The target was AlpA, a phage transcriptional regulator from Desulfovibrionales: MSITLPETGFVRLPQVLQIIPVCKAAWWKGIVEGRYPKGVKLAPRTTAWRVEDIRALIDRLSNEGGA

The starting binder was this nanobody, numbered sequentially along its chain: QVQLQESGGGLVQAGGSLRLSCAASGSIDGPYVMGWYRQAPGKEREFVAGIDNDGDTLYADSVKGRFTISRDNAKNTVYLQMNSLKPEDTAVYYCAVVSLVYDARDEGNRNGKDYWGQGTQVTVSS

A model of the two together, with the target as the first chain:
Amino acid sequence: MSITLPETGFVRLPQVLQIIPVCKAAWWKGIVEGRYPKGVKLAPRTTAWRVEDIRALIDRLSNEGGA
Amino acid sequence: QVQLQESGGGLVQAGGSLRLSCAASGSIDGPYVMGWYRQAPGKEREFVAGIDNDGDTLYADSVKGRFTISRDNAKNTVYLQMNSLKPEDTAVYYCAVVSLVYDARDEGNRNGKDYWGQGTQVTVSS
């Protein structure tokens, strides 16, 4: 089981939630509140998050604690 | 492509209740949350309550326990029951359909497509 964010590409929701450990409902709430990035529809039934967006979120959350 | 029709706003005394409704017409692609945002004068628009694709409800912390959102899937209509209203709930309430995703082929619009109603005023007097 990997909790490491890949260097590039996309990650699906289960992996996102391992890296940013909130429940699914809290993840959706963050998106609708504008705090978390929207997902990317790669195919009709395939949704993932860009690694760079997740990394930027992690960086932002770290900086908000220090700002 | 999506049209939203809100109703139910008005003036009410503190401690009172109001029920908002919002009917959606048109096609809604992908996963979304349908619900309400509000904007008070001089403040930014904030999320209030919504229902996601799975039917799970989402609430802002400031309204949890006082507001209840529900959906009539047959009519693609959501309702916001607002109880124990406070003067700080005074705002224009906007029905919204907020996409949780954007299309990989639409690199120019990573925000996807969100749809907004025209808003309905809720005023809570003390």

All the structures and binding effects I describe were computed, not observed in experiments.

## Mutant 1: Positions 34, 107 and 111

We began with three binder swaps: Met34 to Arg in CDR1, and Glu107 to Gly and Asn111 to Tyr in CDR3. Met34 had no lasting target contact, Glu107 formed a salt bridge with target Arg50, and Asn111's backbone hydrogen-bonded to target Lys38.

Predicted affinity was lower, so the starting design remained the current lead. Tyr111 kept the backbone bond and Arg34 gained nothing, while the salt bridge vanished, as did a backbone bond between binder Ala104 and target Lys41. The loop may have shifted, but no single swap could be blamed.

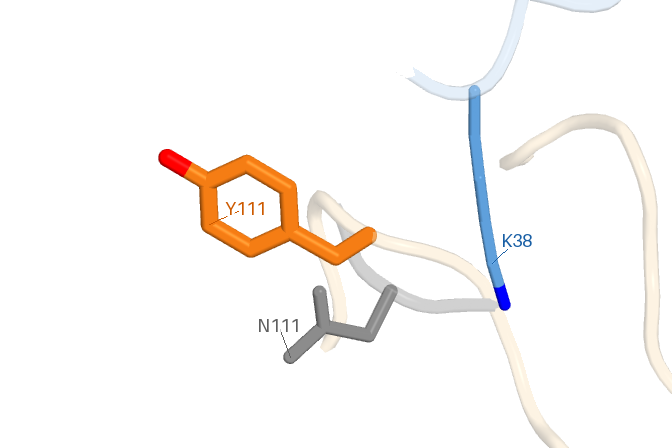
Asn111 to Tyr beside target Lys38, with the old side chain gray, the new one orange and the target blue. Here and below, any dashes link polar atoms that lie close in one sampled model; the discussion ignores those that don't recur across predictions.

## Mutant 2: Positions 100 and 114

Next came Leu100 to Trp and Asp114 to Glu in CDR3. Leu100 nestled against target Trp28 and Ile31 and paired backbones with target Gly39, while Asp114 formed a salt bridge with target Lys38.

This mutant ranked far worse and was dropped. It could not be placed reliably on the target, perhaps because tryptophan was too bulky for leucine's niche.

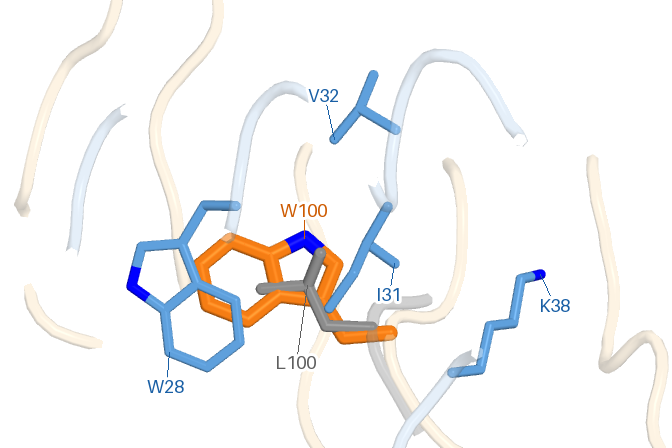
Leu100 to Trp, with target Trp28, Ile31, Val32 and Lys38.

## Mutant 3: Position 107

Glu107 to Gln removed the charge from the binder's salt-bridge partner for target Arg50.

The swap was predicted to be neutral and was not kept. Glutamine still hydrogen-bonded to that arginine, suggesting the charge was dispensable.

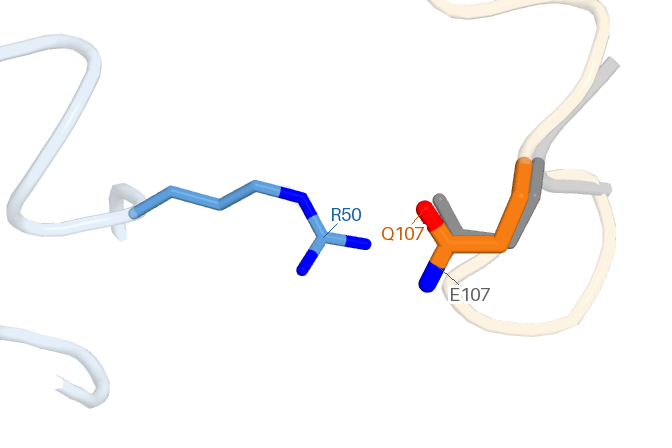
Glu107 to Gln, with target Arg50.

## Mutant 4: Positions 99, 100 and 101

Three CDR3 neighbors changed together: Ser99 to Thr, Leu100 to Phe and Val101 to Ile. Ser99's backbone bonded to target Lys38, Leu100 lay against target Trp28 and Ile31, and Val101 touched target Gly39 and Thr47.

The result was a far poorer predicted binder, with no dependable binding geometry, and the current lead stood. All three side chains had grown, so crowding was a plausible cause.

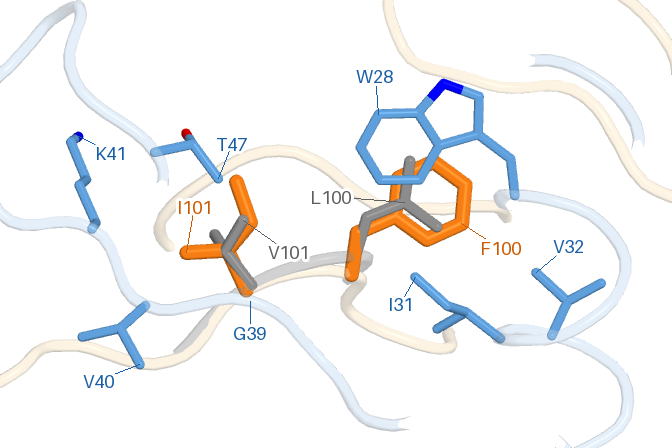
Leu100 to Phe and Val101 to Ile, with target residues including Trp28, Ile31, Gly39 and Thr47.

## Mutant 5: Positions 30, 99 and 104

Here Gly30 to Thr in CDR1 joined Ser99 to Asp and Ala104 to His in CDR3. Gly30 grazed target Lys41, Ser99's backbone bonded to target Lys38, and Ala104 paired backbones with target Lys41 while touching target Leu42.

Predicted affinity was much lower, and the swaps were discarded. Thr30 rested on target Lys41 and Asp99 kept its bond. His104 hydrogen-bonded to target Lys41's backbone, but alanine's backbone pairing and nonpolar contact were gone, which may have loosened the loop.

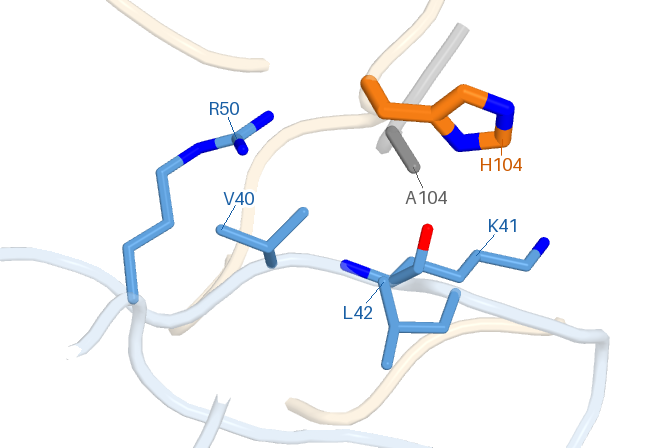
Ala104 to His, with target Val40, Lys41, Leu42 and Arg50.

## Mutant 6: Position 101

Val101 to Ala trimmed the CDR3 side chain lying against target Gly39 and Thr47.

This mutant was expected to be a stronger binder and became the current lead. Alanine touched target Gly39 and Val40, and its smaller size probably let the loop settle more comfortably along that strand.

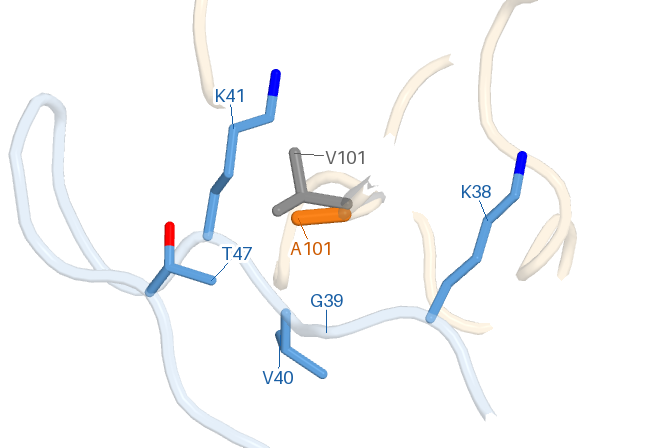
Val101 to Ala, with target Lys38 through Lys41 and Thr47.

## Mutant 7: Positions 58, 100 and 114

Leu58 to Asn in CDR2 came with Leu100 to Met and Asp114 to Ala in CDR3. Leu58 covered target Ala25 and Trp28, Leu100 met target Trp28 and Ile31, and Asp114 paired with target Lys38.

The combination was predicted to be strongly deleterious and went no further. No trustworthy complex emerged. Disturbing both leucines around the target's tryptophan may have been costly, though the removed charge could also have mattered.

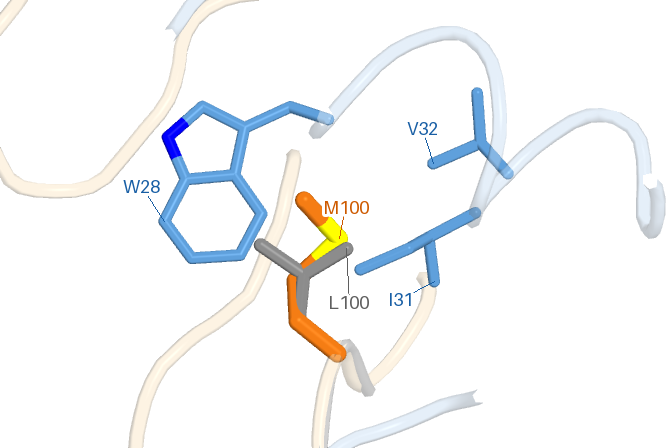
Leu100 to Met, with target Trp28, Ile31 and Val32.

## Mutant 8: Position 107

Glu107 to Thr put a shorter, uncharged residue in place of the binder's bridge to target Arg50.

It ranked about the same, leaving the current lead in place. Threonine made no persistent target contact, so the salt bridge apparently contributed little, as is common for charge pairs exposed to water.

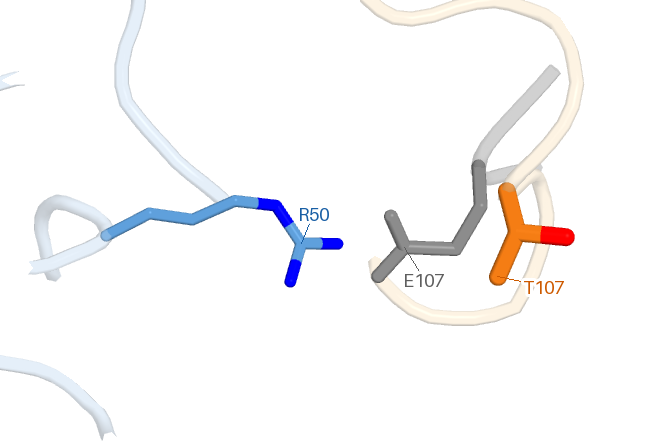
Glu107 to Thr, with target Arg50.

## Mutant 9: Position 99

Ser99 to Trp enlarged a CDR3 residue whose backbone bonded to target Lys38.

This was a poorer predicted binder, so serine stayed. The backbone bond survived, and the contacts left the decline unexplained.

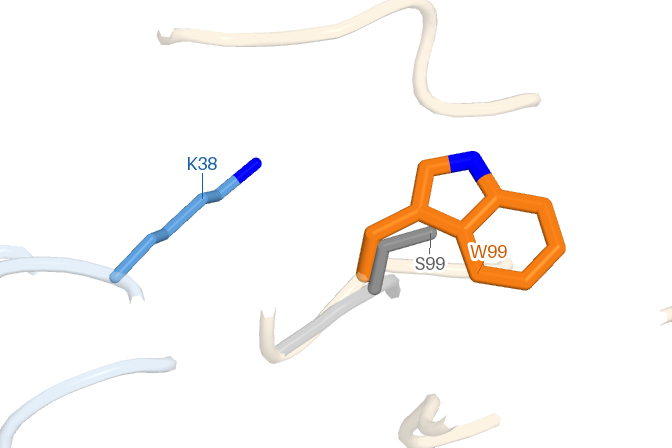
Ser99 to Trp, with target Lys38.

## Mutant 10: Position 110

Arg110 to Gly removed a CDR3 side chain that sat near the like charge of target Arg50 and formed a salt bridge with target Asp53.

The swap was predicted to be deleterious and was rejected. Glycine had no stable target contact. Binder Tyr102 also lost its packing against target Gly39 and Val40 and its hydrogen bond to target Arg50, leaning on target Lys38 instead. Glycine's flexibility may therefore have unsettled other parts of the loop.

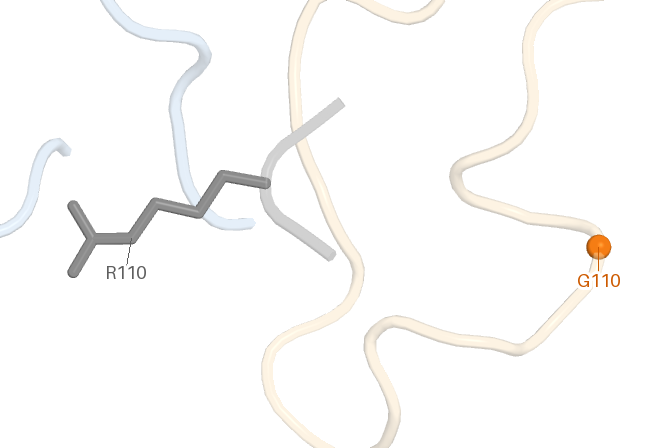
Arg110 to Gly, with the old binder overlaid on the new pose and no target residue near enough to draw.

## Mutant 11: Positions 102 and 103

The next CDR3 swaps were Tyr102 to Lys and Asp103 to Tyr. Tyr102 paired backbones with target Gly39 and Lys41, lay over target Gly39 and Val40, and hydrogen-bonded to target Arg50. Asp103 only brushed target Val40 and Lys41.

This mutant was expected to be a much weaker binder and was set aside. Lys102 kept only the backbone bonds, and Tyr103 touched target Lys41. Binder Ala104, Arg110 and Asn111 lost contacts with target Leu42, Asp53 and Lys38, respectively. Trading an aromatic ring for a positive charge near target Arg50 probably hurt, although that swap was not tested alone.

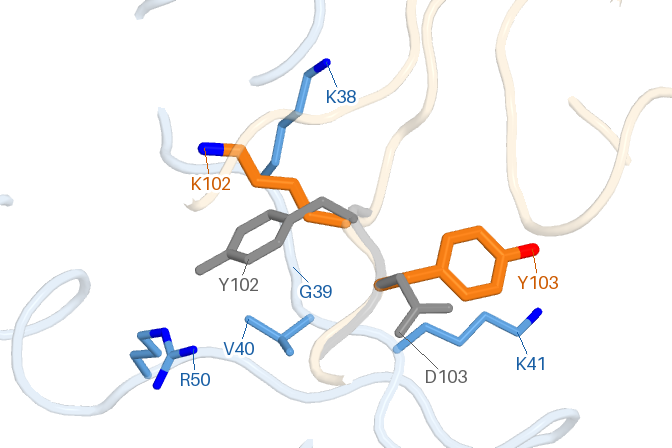
Tyr102 to Lys and Asp103 to Tyr, with target Lys38 through Lys41 and Arg50.

## Mutant 12: Positions 31, 98 and 111

Pro31 to Leu in CDR1 accompanied Val98 to Ile and Asn111 to Asp in CDR3. Pro31 rested on target Lys41, Val98 scarcely reached target Val32 and Lys38, and Asn111's backbone bonded to target Lys38.

Predicted affinity was higher, and all three entered the current lead. Leu31 reached target Trp28, Ile98 met target Val32, and Asp111 kept the backbone bond. Greater hydrophobic coverage of the target's helix may have helped, but the credit could not be divided.

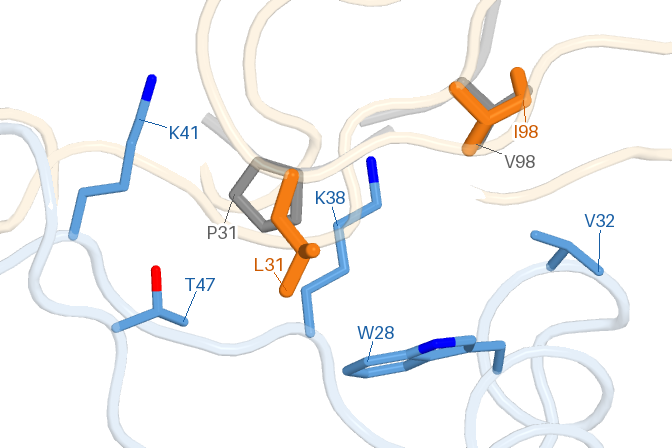
Pro31 to Leu and Val98 to Ile, with target residues including Trp28, Val32 and Lys41.

## Mutant 13: Position 104

Ala104 to Ser added a hydroxyl where CDR3 paired backbones with target Lys41 and touched target Leu42.

Predicted affinity was essentially unchanged, and alanine stayed. Serine kept the pairing and added a hydrogen bond to the same lysine's backbone, but lost the leucine contact. The two effects perhaps canceled.

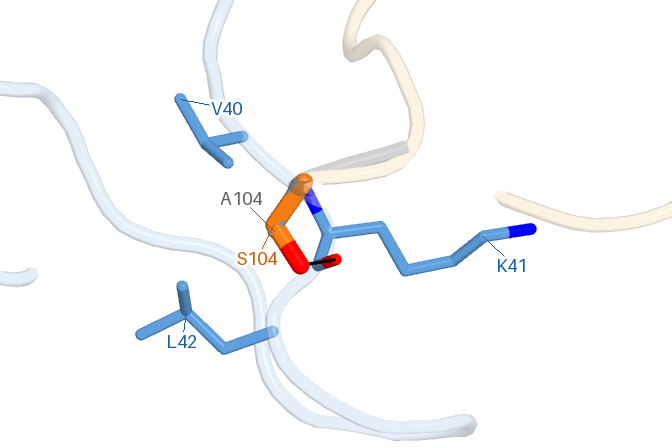
Ala104 to Ser, with target Val40, Lys41 and Leu42.

## Mutant 14: Position 104

Ala104 to Ile put a larger hydrophobic group at that same binder site, beside target Lys41 and Leu42.

The swap was predicted to be neutral, so the current lead held. Isoleucine kept the backbone pairing and touched target Phe10, Val40 and Leu42, yet this broader contact brought no evident gain.

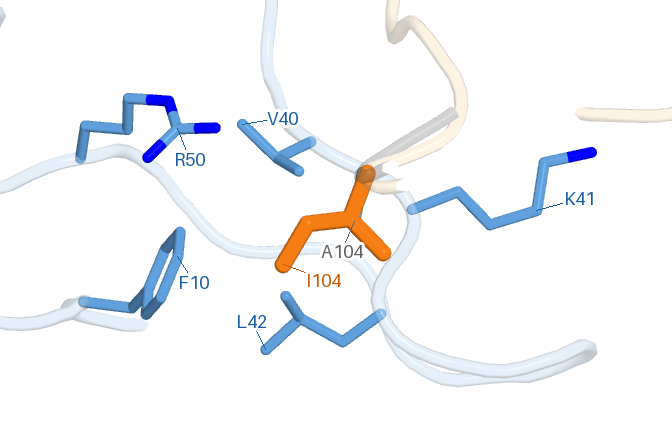
Ala104 to Ile, with target Phe10, Val40, Lys41, Leu42 and Arg50.

## Mutant 15: Positions 33, 54 and 59

Val33 to Tyr in CDR1 was combined with Asp54 to Tyr and Tyr59 to Trp in CDR2. Val33 touched target Val32, Asp54 formed a salt bridge with target Lys24, and Tyr59's backbone bonded to target Lys29.

The mutant ranked worse and was dropped. Tyr33 covered target Trp28 and Val32, and Trp59 kept the backbone bond. However, Tyr54 lost touch with the target, and binder Asp52 no longer lay against target Trp28. Those losses plausibly outweighed the added packing.

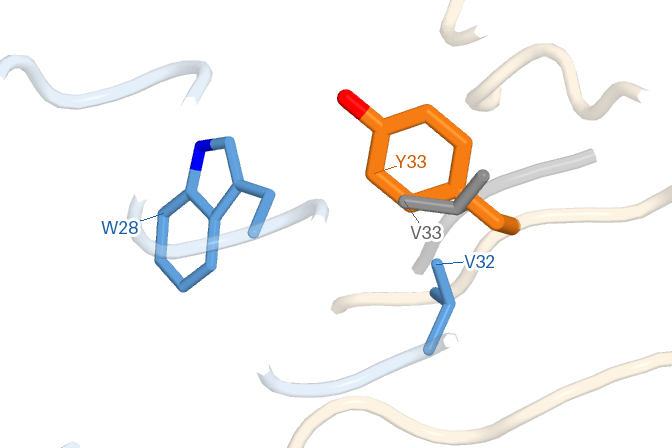
Val33 to Tyr, with target Trp28 and Val32.

## Mutant 16: Position 111

Asp111 to Ser removed a CDR3 charge where the backbone bonded to target Lys38.

It ranked about level with the current lead, which kept its aspartate. Serine preserved the bond, suggesting that the backbone mattered more here than the charge.

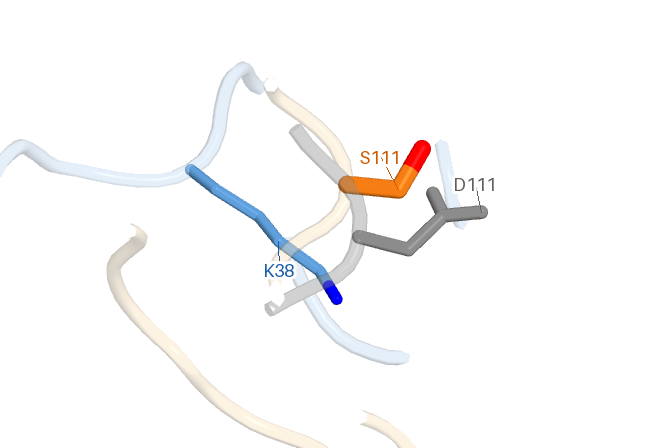
Asp111 to Ser, with target Lys38.

## Mutant 17: Positions 104 and 114

Ala104 to Ile was paired with Asp114 to Asn in CDR3. Ala104 contacted target Lys41 and Leu42, and Asp114 formed a salt bridge with target Lys38.

The pair was predicted to be beneficial and was kept. Ile104 again touched target Phe10, Val40 and Leu42 with its backbone pairing intact, Asn114 hydrogen-bonded to target Lys38, and binder Ile98 lost its packing against target Val32. Since Ile104 alone had been neutral, the gain seemed to need Asn114, by itself or in combination. The contacts did not show why.

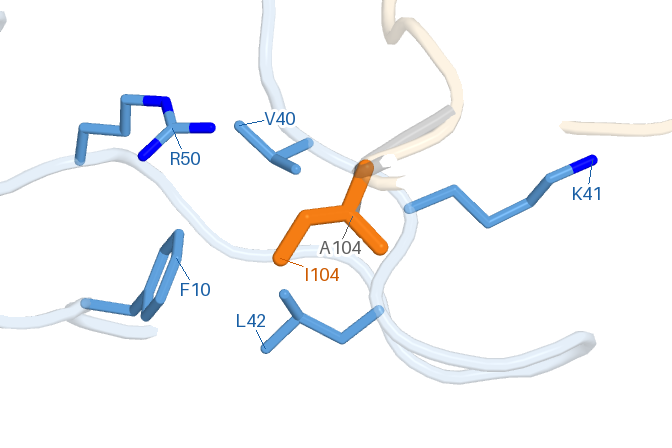
Ala104 to Ile, with target Phe10, Val40 through Leu42, and Arg50.

## What the predictions favored

Mutant 17 was the best design overall and ranked far better than the start. It carried Pro31 to Leu, Val98 to Ile, Val101 to Ala, Ala104 to Ile, Asn111 to Asp and Asp114 to Asn.

Its sequence was: QVQLQESGGGLVQAGGSLRLSCAASGSIDGLYVMGWYRQAPGKEREFVAGIDNDGDTLYADSVKGRFTISRDNAKNTVYLQMNSLKPEDTAVYYCAVISLAYDIRDEGNRDGKNYWGQGTQVTVSS

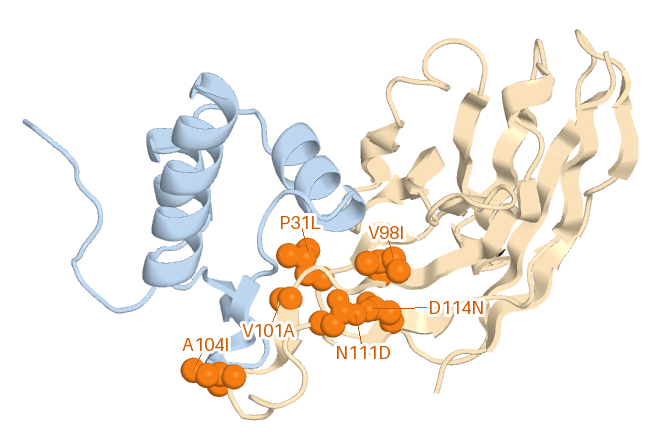
The whole final complex, with the target pale blue, the binder pale orange and side chains that differ from the start as orange spheres.

So what did this target want? The predictions favored hydrophobic cover for its helix, with binder Leu31, Leu58 and Leu100 around target Trp28, and binder Val33 and Phe47 against target Val32. Alongside them, binder Asp54 and Asp61 paired with target Lys24 and Lys29.

They also favored a CDR3 that paired backbones with the target's strand at Gly39 and Lys41. That loop did best with serine at 99, leucine at 100, a small alanine at 101, an aromatic tyrosine at 102 and arginine at 110, plus isoleucine at 104 together with an uncharged asparagine at 114. Negative charge at binder positions 107 and 111 appeared optional.

The predictions argued against tryptophan at binder position 99, glycine at 110, and combinations that broke the backbone pairing or removed Asp54. Above all, they favored leaving binder Leu100 and Tyr102 alone: every mutant that replaced either ranked far worse, although each carried other swaps too.